# An antibody Fv against a Phytophthora Myb-like protein

The starting design is an antibody Fv modelled against a Myb-like domain-containing protein from Phytophthora, whose sequence here may represent a single domain. All structures are computed, so every effect on binding is a prediction rather than a measurement.

Target: MSDEKRRNYSEEEDVMLLRQVLGDRPFQAQRGKITGAWDALAAKLVADDSFPRLKLSGKNAQSRFDKLVKTRRQENEESMAASGVSEEESEKALLLDELIELVDDHTESVCAAKAADTLKRQREEEASATARRLTMETL

Starting design: VH: EVQLLESGGGLVQPGGSLRLSCAASGFTFSKYSMMWVRQAPGKGLEWVSSISRKSIRIFYADTVKGRFTISRDNSKNTLYLQMNSLRAEDTAVYYCARSKTLLLPDFAYWGQGTLVTVSS VL: QSALTQPASVSGSPGQSITISCTGTSSNIGYLNFVSWYQQHPGKAPKLMIYDVSKRPSGVSNRFSGSKSGNTASLTISGLQAEDEADYYCSSYNIKEPGVFGTGTKVTVL

The predicted pose of the binder on its target:
Amino acid sequence: MSDEKRRNYSEEEDVMLLRQVLGDRPFQAQRGKITGAWDALAAKLVADDSFPRLKLSGKNAQSRFDKLVKTRRQENEESMAASGVSEEESEKALLLDELIELVDDHTESVCAAKAADTLKRQREEEASATARRLTMETL
Amino acid sequence: EVQLLESGGGLVQPGGSLRLSCAASGFTFSKYSMMWVRQAPGKGLEWVSSISRKSIRIFYADTVKGRFTISRDNSKNTLYLQMNSLRAEDTAVYYCARSKTLLLPDFAYWGQGTLVTVSS
Amino acid sequence: QSALTQPASVSGSPGQSITISCTGTSSNIGYLNFVSWYQQHPGKAPKLMIYDVSKRPSGVSNRFSGSKSGNTASLTISGLQAEDEADYYCSSYNIKEPGVFGTGTKVTVL
Repeated sequence: MSDEKRRNYSEEEDVMLLRQVLGDRPFQAQRGKITGAWDALAAKLVADDSFPRLKLSGKNAQSRFDKLVKTRRQENEESMAASGVSEEESEKALLLDELIELVDDHTESVCAAKAADTLKRQREEEASATARRLTMETL
Repeated sequence: EVQLLESGGGLVQPGGSLRLSCAASGFTFSKYSMMWVRQAPGKGLEWVSSISRKSIRIFYADTVKGRFTISRDNSKNTLYLQMNSLRAEDTAVYYCARSKTLLLPDFAYWGQGTLVTVSS
Repeated sequence: QSALTQPASVSGSPGQSITISCTGTSSNIGYLNFVSWYQQHPGKAPKLMIYDVSKRPSGVSNRFSGSKSGNTASLTISGLQAEDEADYYCSSYNIKEPGVFGTGTKVTVL
């Protein structure tokens, strides 16, 4: 039996977190600035009088977001098998579905950029090798 | 260049039907949420309906619920609005608009609109 | 459908600054940072001027700025010019009614 702090986040807290993630999109921050983006997001939540927690770190905010996404992905896989099911669409579910799309778009963009950079380095290495070969042939 | 072009407007009697189209070009249509916004003559902007990129999430204004149906065909890069049981208060210019997200009000690209007139 | 409340009209002289208010509730404007502003000239489609309360899209003059305090968002136009004469609409996040617009403000340049 795990006492993993699931009692520490209410539906209201989760919705407030997800709204702020939708606005700030810290997962889209430049490399090296992601941690700072999550810290800034957490500070905005704590500063909001409507947010019940007095303290929240960026790391804890990010961890909760990641858990919510993981759970929602599993729920989406299960609901495919139960098509025509619940008509109840909570704000939390709507936010998570949108955020999952944004996270996946970002991951795809990062993967595409890495592939392009790798190909560029390969072409540069091939050109350099060709230039060295040609120089040796002319000597 | 992003372009949105509405068509299908016209004059129709109360109780009639029209289908509006919005042809999209210059972007990957299937990666964007779309909406319809209308504007009655001399009046403000009124949101009508929104649809997610895969048509999984659809929203309607209460004033059109049950009468209008938003849809999209991503293979034809076209957004649709089927309008049934039309009323005089539906008379407006209808715009389509594109957003990266369904839920946020950051619609950077709009069509020029198509006029729907509902009159006896 | 909930509407965001704006003044019907605002006027100013060339070179002055004007401010347009957009008042909602704690559940849309007061709570969130998802306020957009649109400019519309007669017979034209709306143009996005501000999003996320204060961010400008590429190609929008820095004379336009946005802010928020409590349940009220504001659009400020500094250095007012004749071409700024138009209708202005705010829009805010509302999960149950995405895309809800304010009542609109006519800006007149004197």

Binder residues are marked HC (heavy chain) or LC (light chain) and numbered sequentially along each chain; unmarked residues belong to the target.

The heavy chain sits against an acidic helix. In CDR-H2, HC Arg53 pairs with Glu101 and Asp105, and HC Arg57 with Asp97 and the loop residue Glu89. CDR-H3 hydrogen-bonds through its backbone to Glu98 and lays leucines against Leu22 and Leu95. CDR-L1 covers a second helix around Arg19, while CDR-L3 reaches Glu91 and Leu94.

Each round is compared with the parent sequence, the best design up to that point.

## The heavy-chain loops and the acidic helix

Problem 1. Neither HC Ile56 in CDR-H2 nor HC Phe107 in CDR-H3 touches the target steadily. What follows from HC I56K/F107D?

Solution. The modelled interface deteriorates. The pose shifts, with HC Lys56 packing on Met80 and HC Asp107 making no steady contact. Despite some new contacts, packing against Leu22, Leu94 and Leu95 is lost, which may explain the decline.

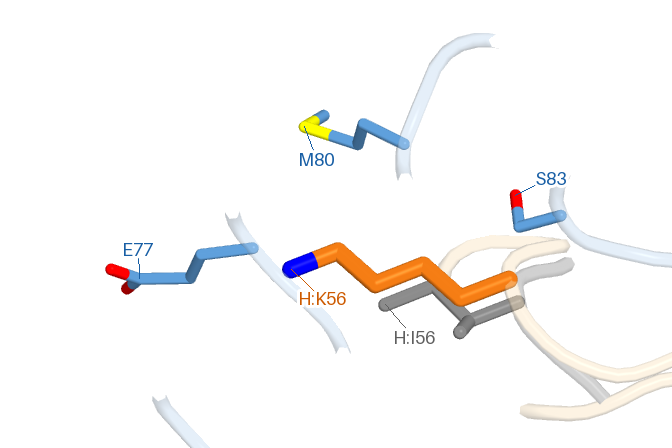
HC I56K near target Glu77, Met80 and Ser83, with the old binder laid onto the new pose; in close-ups the old side chain is gray, the new one orange and the target blue. In every panel, a dashed line is a polar contact in that particular model; the text counts only contacts that most of the models share.

Problem 2. HC Thr101 grazes Arg25, Glu98 and Leu102. HC Leu103 lies against Leu22 and Leu95, with its backbone bonded to Glu98, and LC Ile95 rests on Glu91 and Leu94. How does HC T101N/L103K with LC I95R fare?

Solution. It scores below the parent sequence. HC Asn101 hydrogen-bonds to Glu98, HC Lys103 packs there too, and LC Arg95 pairs with Glu91. However, the pose shifts and HC Arg53 leaves Glu101. The polar contacts probably do not repay the lost packing on the target's leucines.

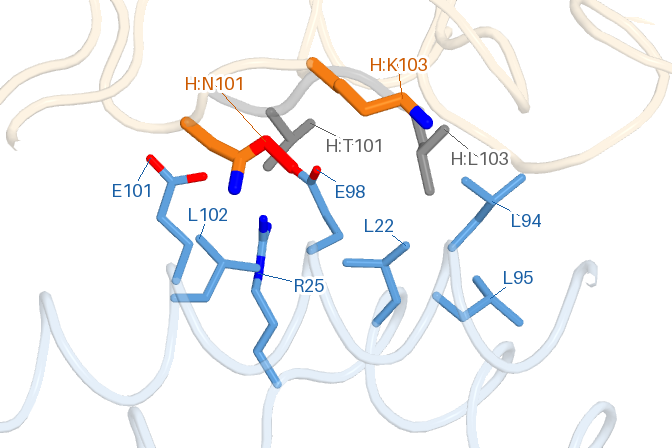
HC T101N/L103K among target Leu22, Arg25, Leu94, Leu95, Glu98, Glu101 and Leu102.

Problem 3. HC Lys54 in CDR-H2 and LC Gly30 in CDR-L1 have no steady partners. What is the effect of HC K54R with LC G30R?

Solution. The pair is predicted to be beneficial and is carried forward. HC Arg54 forms a salt bridge with Glu101, whereas LC Arg30 finds no steady partner and LC Tyr31 loses contacts with Met16 and Arg19. Arginine's longer reach toward the acidic helix is a plausible cause, though neither change is tested alone.

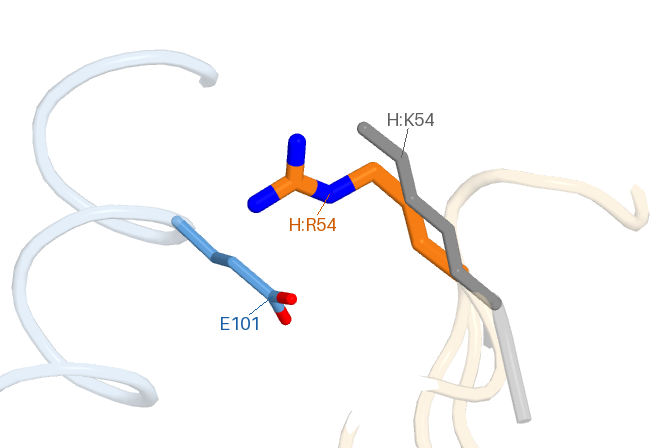
HC K54R beside target Glu101.

Problem 4. HC Arg57 pairs with Glu89 and Asp97, close to the like-charged Arg72. Both it and HC Phe59 pack on Leu94. What does HC R57E/F59Y do?

Solution. The change is predicted to be strongly deleterious. The model cannot place the binder reliably, so there are no new contacts to read. A glutamate facing Glu89 and Asp97 would probably be repelled, but the tyrosine may also contribute.

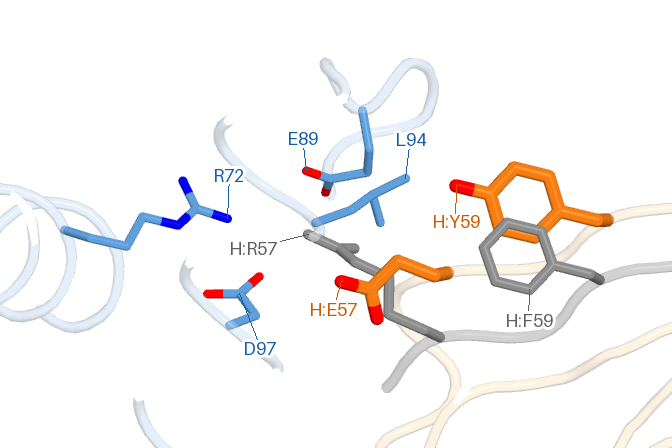
HC R57E/F59Y with target Arg72, Glu89, Leu94 and Asp97.

Problem 5. The backbone of HC Leu102 bonds to Glu98, LC Phe34 covers Arg19 and Gly23, and LC Ile95 meets Glu91 and Leu94. What happens with HC L102D and LC F34H/I95P?

Solution. The design scores far below the parent sequence, and its placement is uncertain. Aspartate would bring negative charge near Glu98, histidine is more polar than phenylalanine, and proline constrains CDR-L3. Any of these could be responsible.

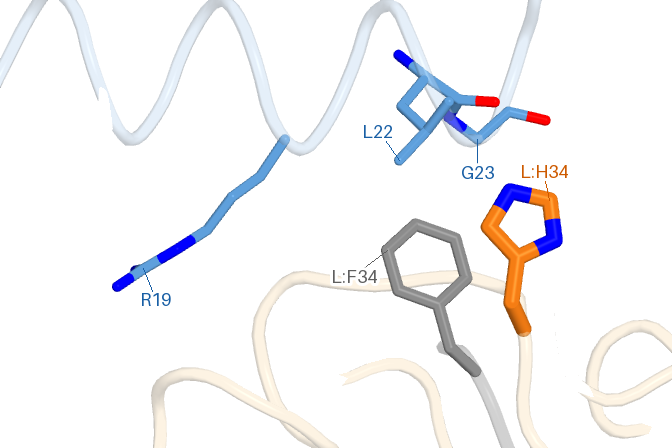
LC F34H with target Arg19, Leu22 and Gly23.

Problem 6. HC Arg53 pairs with Glu101 and Asp105, HC Arg57 pairs with Glu89 and Asp97, and HC Leu103 lies on Leu22, Leu94 and Leu95. How does HC R53K/R57G/L103S compare?

Solution. The modelled interface deteriorates sharply, leaving no dependable pose. Lysine keeps the charge but offers fewer hydrogen-bond donors, while glycine and serine remove most of two contacting side chains. Several anchors are probably weakened together.

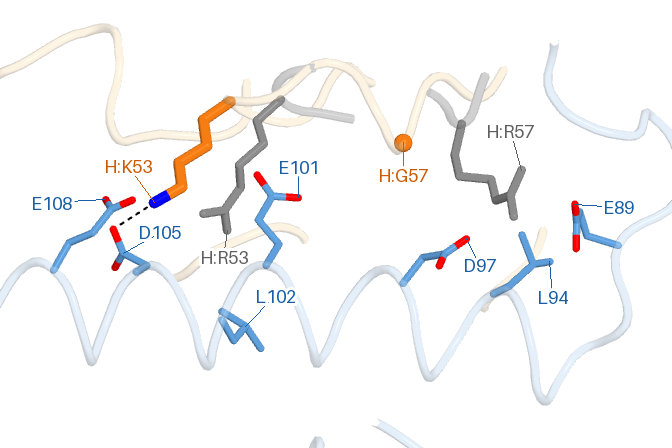
HC R53K/R57G with target Glu89, Leu94, Asp97, Glu101, Leu102, Asp105 and Glu108.

## Around Leu94 and Glu98

Problem 7. HC Arg57 lies on Leu94, between its acidic partners and Arg72, while HC Asp106 in CDR-H3 has no steady contact. What comes of HC R57Y/D106E?

Solution. The modelled interface improves, and this becomes the parent sequence. HC Tyr57 packs on Glu89, Leu94 and Asp97 and hydrogen-bonds to Asp97. HC Glu106 stays out of steady contact. Tyrosine likely suits this mixed surface by offering a broad ring and a donor without putting positive charge beside Arg72.

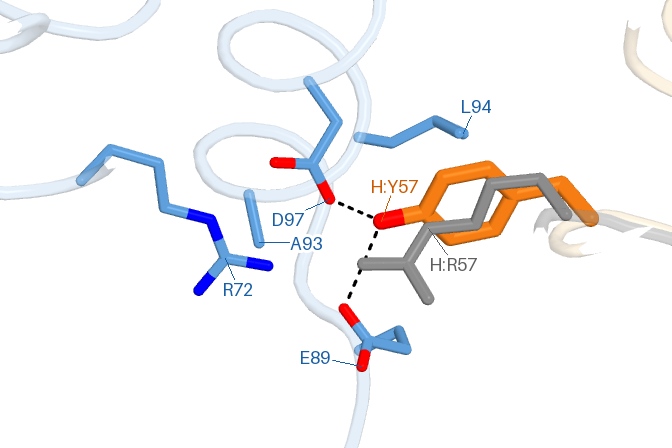
HC R57Y among target Arg72, Glu89, Ala93, Leu94 and Asp97.

Problem 8. HC Phe59 touches Leu94, HC Leu103 touches Leu22, Leu94 and Leu95, and LC Leu32 touches Arg19. What results from HC F59L/L103I with LC L32I?

Solution. The combination is predicted to be harmful. LC Ile32 still meets Arg19 and HC Ile103 keeps Leu22 and Leu95, but both heavy-chain positions lose Leu94. Covering that leucine seems to depend on size and shape as well as hydrophobicity.

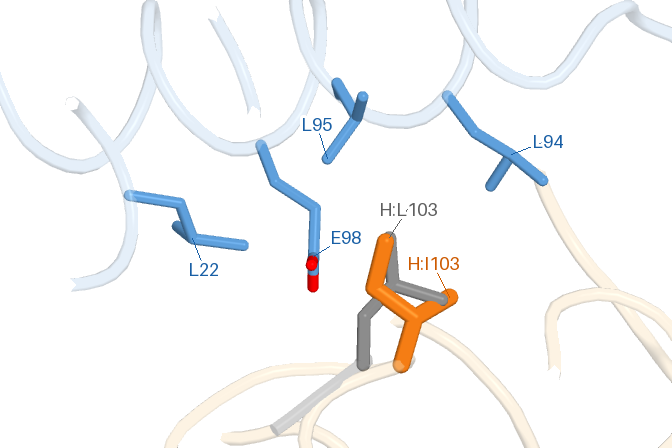
HC L103I with target Leu22, Leu94, Leu95 and Glu98.

Problem 9. HC Tyr57 spans Glu89, Leu94 and Asp97, the HC Leu102 backbone bonds to Glu98, and LC Tyr93 hydrogen-bonds to Glu91. How does HC Y57N/L102A with LC Y93T fare?

Solution. It scores well below the parent sequence. In a shifted pose, HC Asn57 bonds to Glu98 instead, HC Ala102 keeps the backbone bond, and LC Thr93 loses Glu91. The shorter side chains probably cannot span the distances that the tyrosines cover.

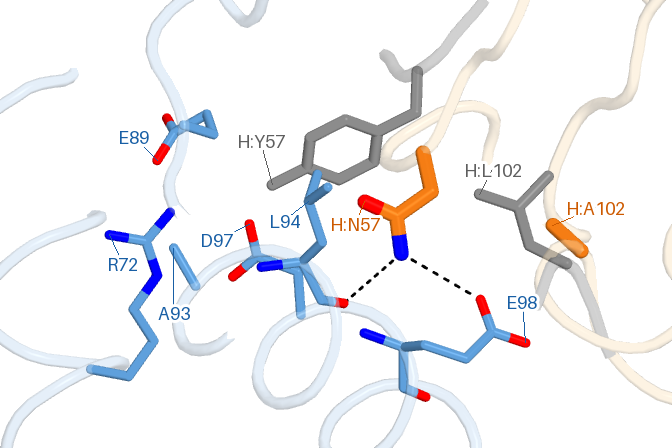
HC Y57N/L102A with target Arg72, Glu89, Ala93, Leu94, Asp97 and Glu98.

Problem 10. HC Leu102 holds Glu98 through its backbone, and LC Leu32 rests on Arg19. What is the effect of HC L102T with LC L32F?

Solution. The pair is predicted to be very harmful. HC Thr102 keeps the backbone bond and adds a side-chain bond to Glu98, but LC Phe32 leaves Arg19. LC Ile95 also loses Leu94, and HC Lys31 loses a salt bridge with Glu108. These losses may outweigh the added bond, although they do not clearly explain so large a drop.

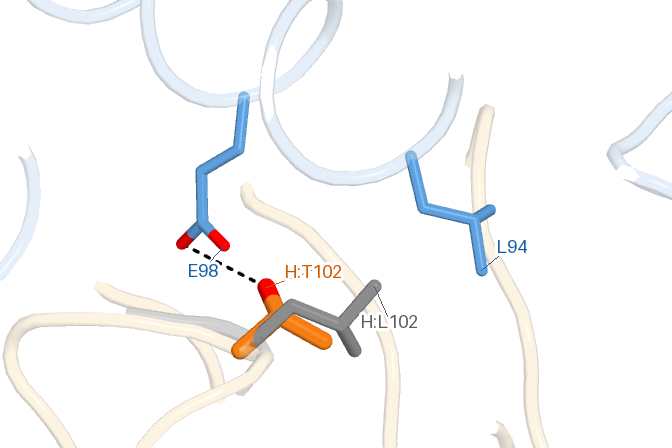
HC L102T beside target Leu94 and Glu98.

## The rim of CDR-H2 and CDR-L1

Problem 11. HC Ile56, LC Ile29 and LC Arg30 all lack steady target contacts. What follows from HC I56K with LC I29V/R30Y?

Solution. The design scores above the parent sequence and replaces it. HC Lys56 forms a salt bridge with Asp97, despite lying near Arg72. Neither new light-chain residue makes steady contact, but LC Asn33 gains a hydrogen bond to Asp48 and LC Phe34 reaches Gln20, while contacts from LC Tyr31 to Ser50 and LC Leu32 to Arg19 disappear.

The same lysine met Met80 in round 1, when HC Arg57 paired with Asp97. Its value may therefore depend on its neighbours, and the light-chain changes may share the credit.

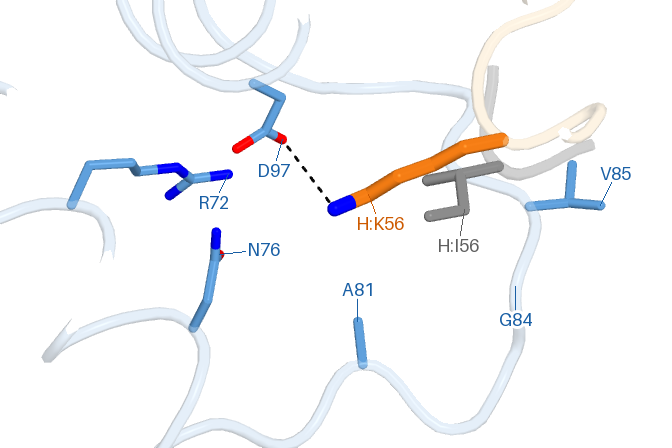
HC I56K with target Arg72, Asn76, Ala81, Gly84, Val85 and Asp97.

Problem 12. HC Arg53 forms salt bridges with Glu101 and Asp105, and LC Tyr31 now packs on Arg19. What does HC R53Y with LC Y31N do?

Solution. The modelled interface deteriorates markedly. HC Tyr53 packs on Glu101 and Leu102, and LC Asn31 still touches Arg19, but the salt bridges are gone and LC Phe34 leaves Gly23. Lost charge pairing is the likeliest cause: a ring seems a poor substitute for arginine between these carboxylates.

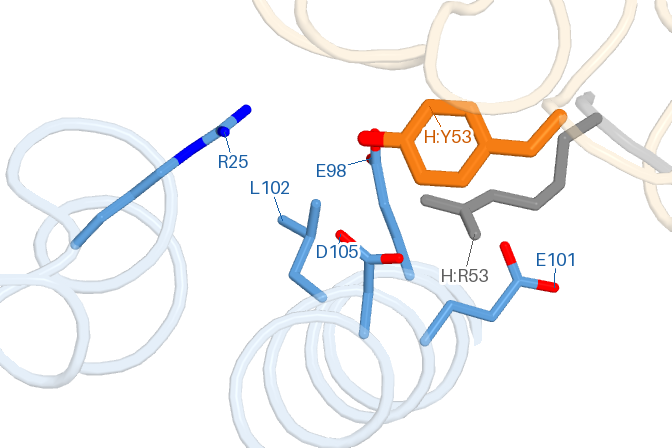
HC R53Y with target Arg25, Glu98, Glu101, Leu102 and Asp105.

Problem 13. HC Ser55 in CDR-H2 and LC Val35 in CDR-L1 make no steady contact. How does HC S55G with LC V35A compare?

Solution. The pair is predicted to be neutral, and the parent sequence stays. Neither smaller residue engages the target. HC Lys100 gains contacts with Leu102 and Asp105 and the HC Leu103 backbone bonds to Glu98, while LC Phe34 loses Gln20. The trimmed side chains probably contribute little directly.

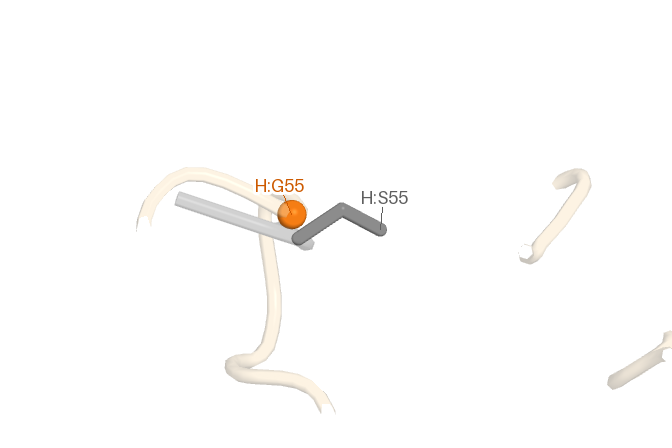
HC S55G, with no target residue close enough to draw.

Problem 14. LC Tyr30, like LC Val35, has no steady partner. What happens with LC Y30R/V35A?

Solution. The change is predicted to be harmless, but it brings no gain and is not kept. LC Arg30 only brushes Arg19, Asp48 and Ser50, and LC Ala35 makes no steady contact. HC Leu102 reaches Leu94 while LC Asn33 loses Asp48. LC position 30 seems peripheral enough to accept either side chain.

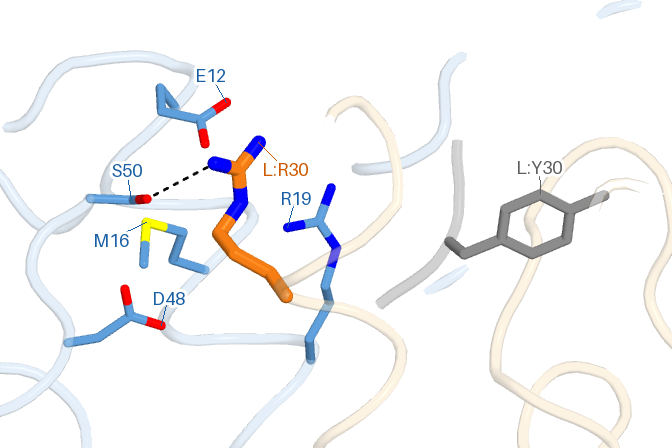
LC Y30R near target Glu12, Met16, Arg19, Asp48 and Ser50, with the old binder laid onto the new pose.

Problem 15. HC Ser55 and HC Phe107 are both out of steady contact. What comes of HC S55G/F107D?

Solution. The design scores about level with the parent sequence, which is retained. Neither new residue engages the target. New hydrogen bonds from HC Lys56 to Asn76 and HC Tyr57 to the Ala93 backbone may offset losses at Gln20, Leu22 and Asp48. HC F107D is tolerated here, so the decline in round 1 probably depended on its setting.

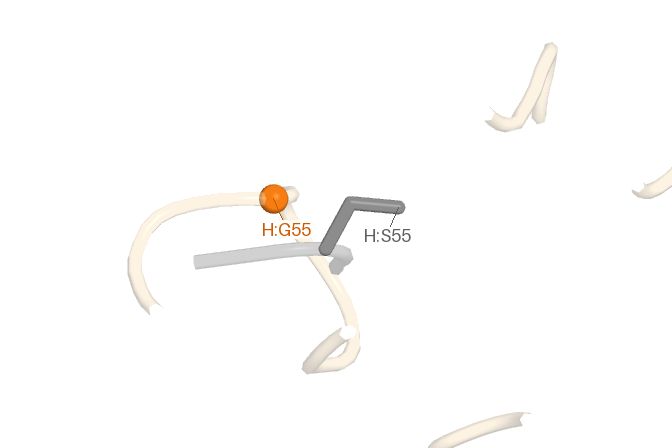
HC S55G, shown without target residues because none lies close enough.

## CDR-L3 and the Glu89 to Asp97 stretch

Problem 16. HC Tyr57 covers Glu89, Leu94 and Asp97, while LC Tyr93 packs on Arg19 and Glu91 and hydrogen-bonds to the latter. How does HC Y57N with LC Y93R fare?

Solution. The pair is predicted to be highly deleterious. HC Asn57 keeps only Leu94, and LC Arg93 has no steady contact. LC Ile95 also loses Glu91, though LC Tyr31 gains hydrogen bonds to it and to Arg19. Asparagine again looks too short, and arginine may be disfavoured beside Arg19. As in round 9, both tyrosines change together, so their contributions cannot be separated.

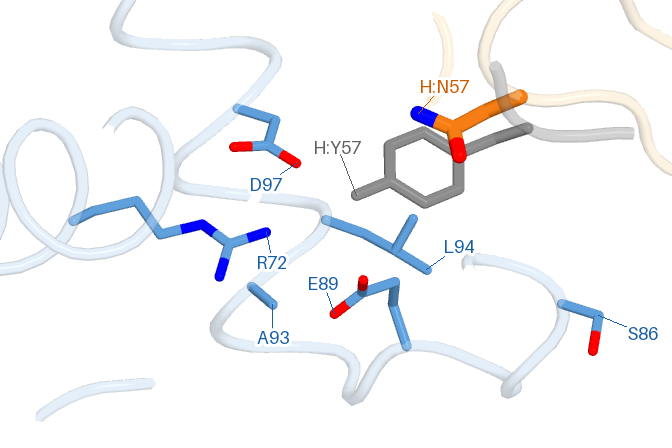
HC Y57N with target Arg72, Ser86, Glu89, Ala93, Leu94 and Asp97.

Problem 17. HC Leu104 packs on Leu22, and LC Tyr93 contacts Arg19 and hydrogen-bonds to Glu91. What is the effect of HC L104I with LC Y93F?

Solution. The design scores below the parent sequence. HC Ile104 still meets Leu22, but LC Phe93 loses Arg19 and Glu91 and only skims Leu94. The tyrosine hydroxyl probably holds the ring in place, although the isoleucine's effect is not isolated.

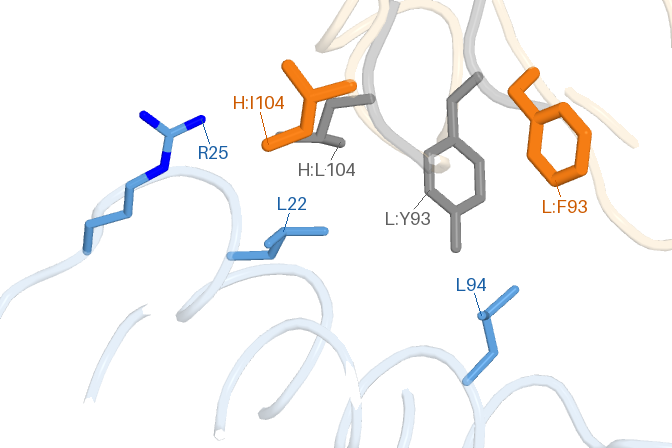
LC Y93F and HC L104I with target Leu22, Arg25 and Leu94, with the old binder laid onto the new pose.

## The whole interface

The best design comes from round 11. It scores far above the start, and its interface is modelled with confidence. It carries HC K54R/I56K/R57Y/D106E and LC I29V/G30Y.

Final design: VH: EVQLLESGGGLVQPGGSLRLSCAASGFTFSKYSMMWVRQAPGKGLEWVSSISRRSKYIFYADTVKGRFTISRDNSKNTLYLQMNSLRAEDTAVYYCARSKTLLLPEFAYWGQGTLVTVSS VL: QSALTQPASVSGSPGQSITISCTGTSSNVYYLNFVSWYQQHPGKAPKLMIYDVSKRPSGVSNRFSGSKSGNTASLTISGLQAEDEADYYCSSYNIKEPGVFGTGTKVTVL

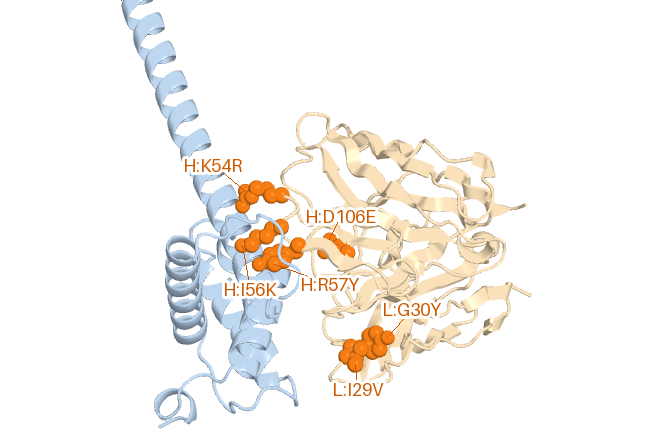
The final complex, with the target pale blue, the binder pale orange and side chains that differ from the start as orange spheres.

Because the changes come in groups, preferences at single positions are inferences. Along the acidic helix, the predictions favor well-placed positive charge: HC Arg53 toward Glu101 and Asp105, HC Arg54 toward Glu101, and HC Lys56 toward Asp97 when tyrosine is its neighbour. They favor tyrosine at HC 57 and LC 93, where a ring can pack while its hydroxyl reaches Asp97 or Glu91.

At Leu22, Leu94 and Leu95, they favor closely fitted hydrophobic side chains, supplied by HC Phe59, HC Leu103, HC Leu104 and LC Ile95. HC Leu102 adds a backbone bond to Glu98, and every design replacing it scores far lower. LC Tyr31 and LC Phe34 cover Arg19, while HC 55, HC 107, LC 30 and LC 35 appear more tolerant.

The predictions disfavor acidic residues facing the acidic helix, small residues in place of the tyrosines at HC 57 and LC 93, loss of arginine at HC 53, and polar contacts gained at the cost of packing on the target's leucines.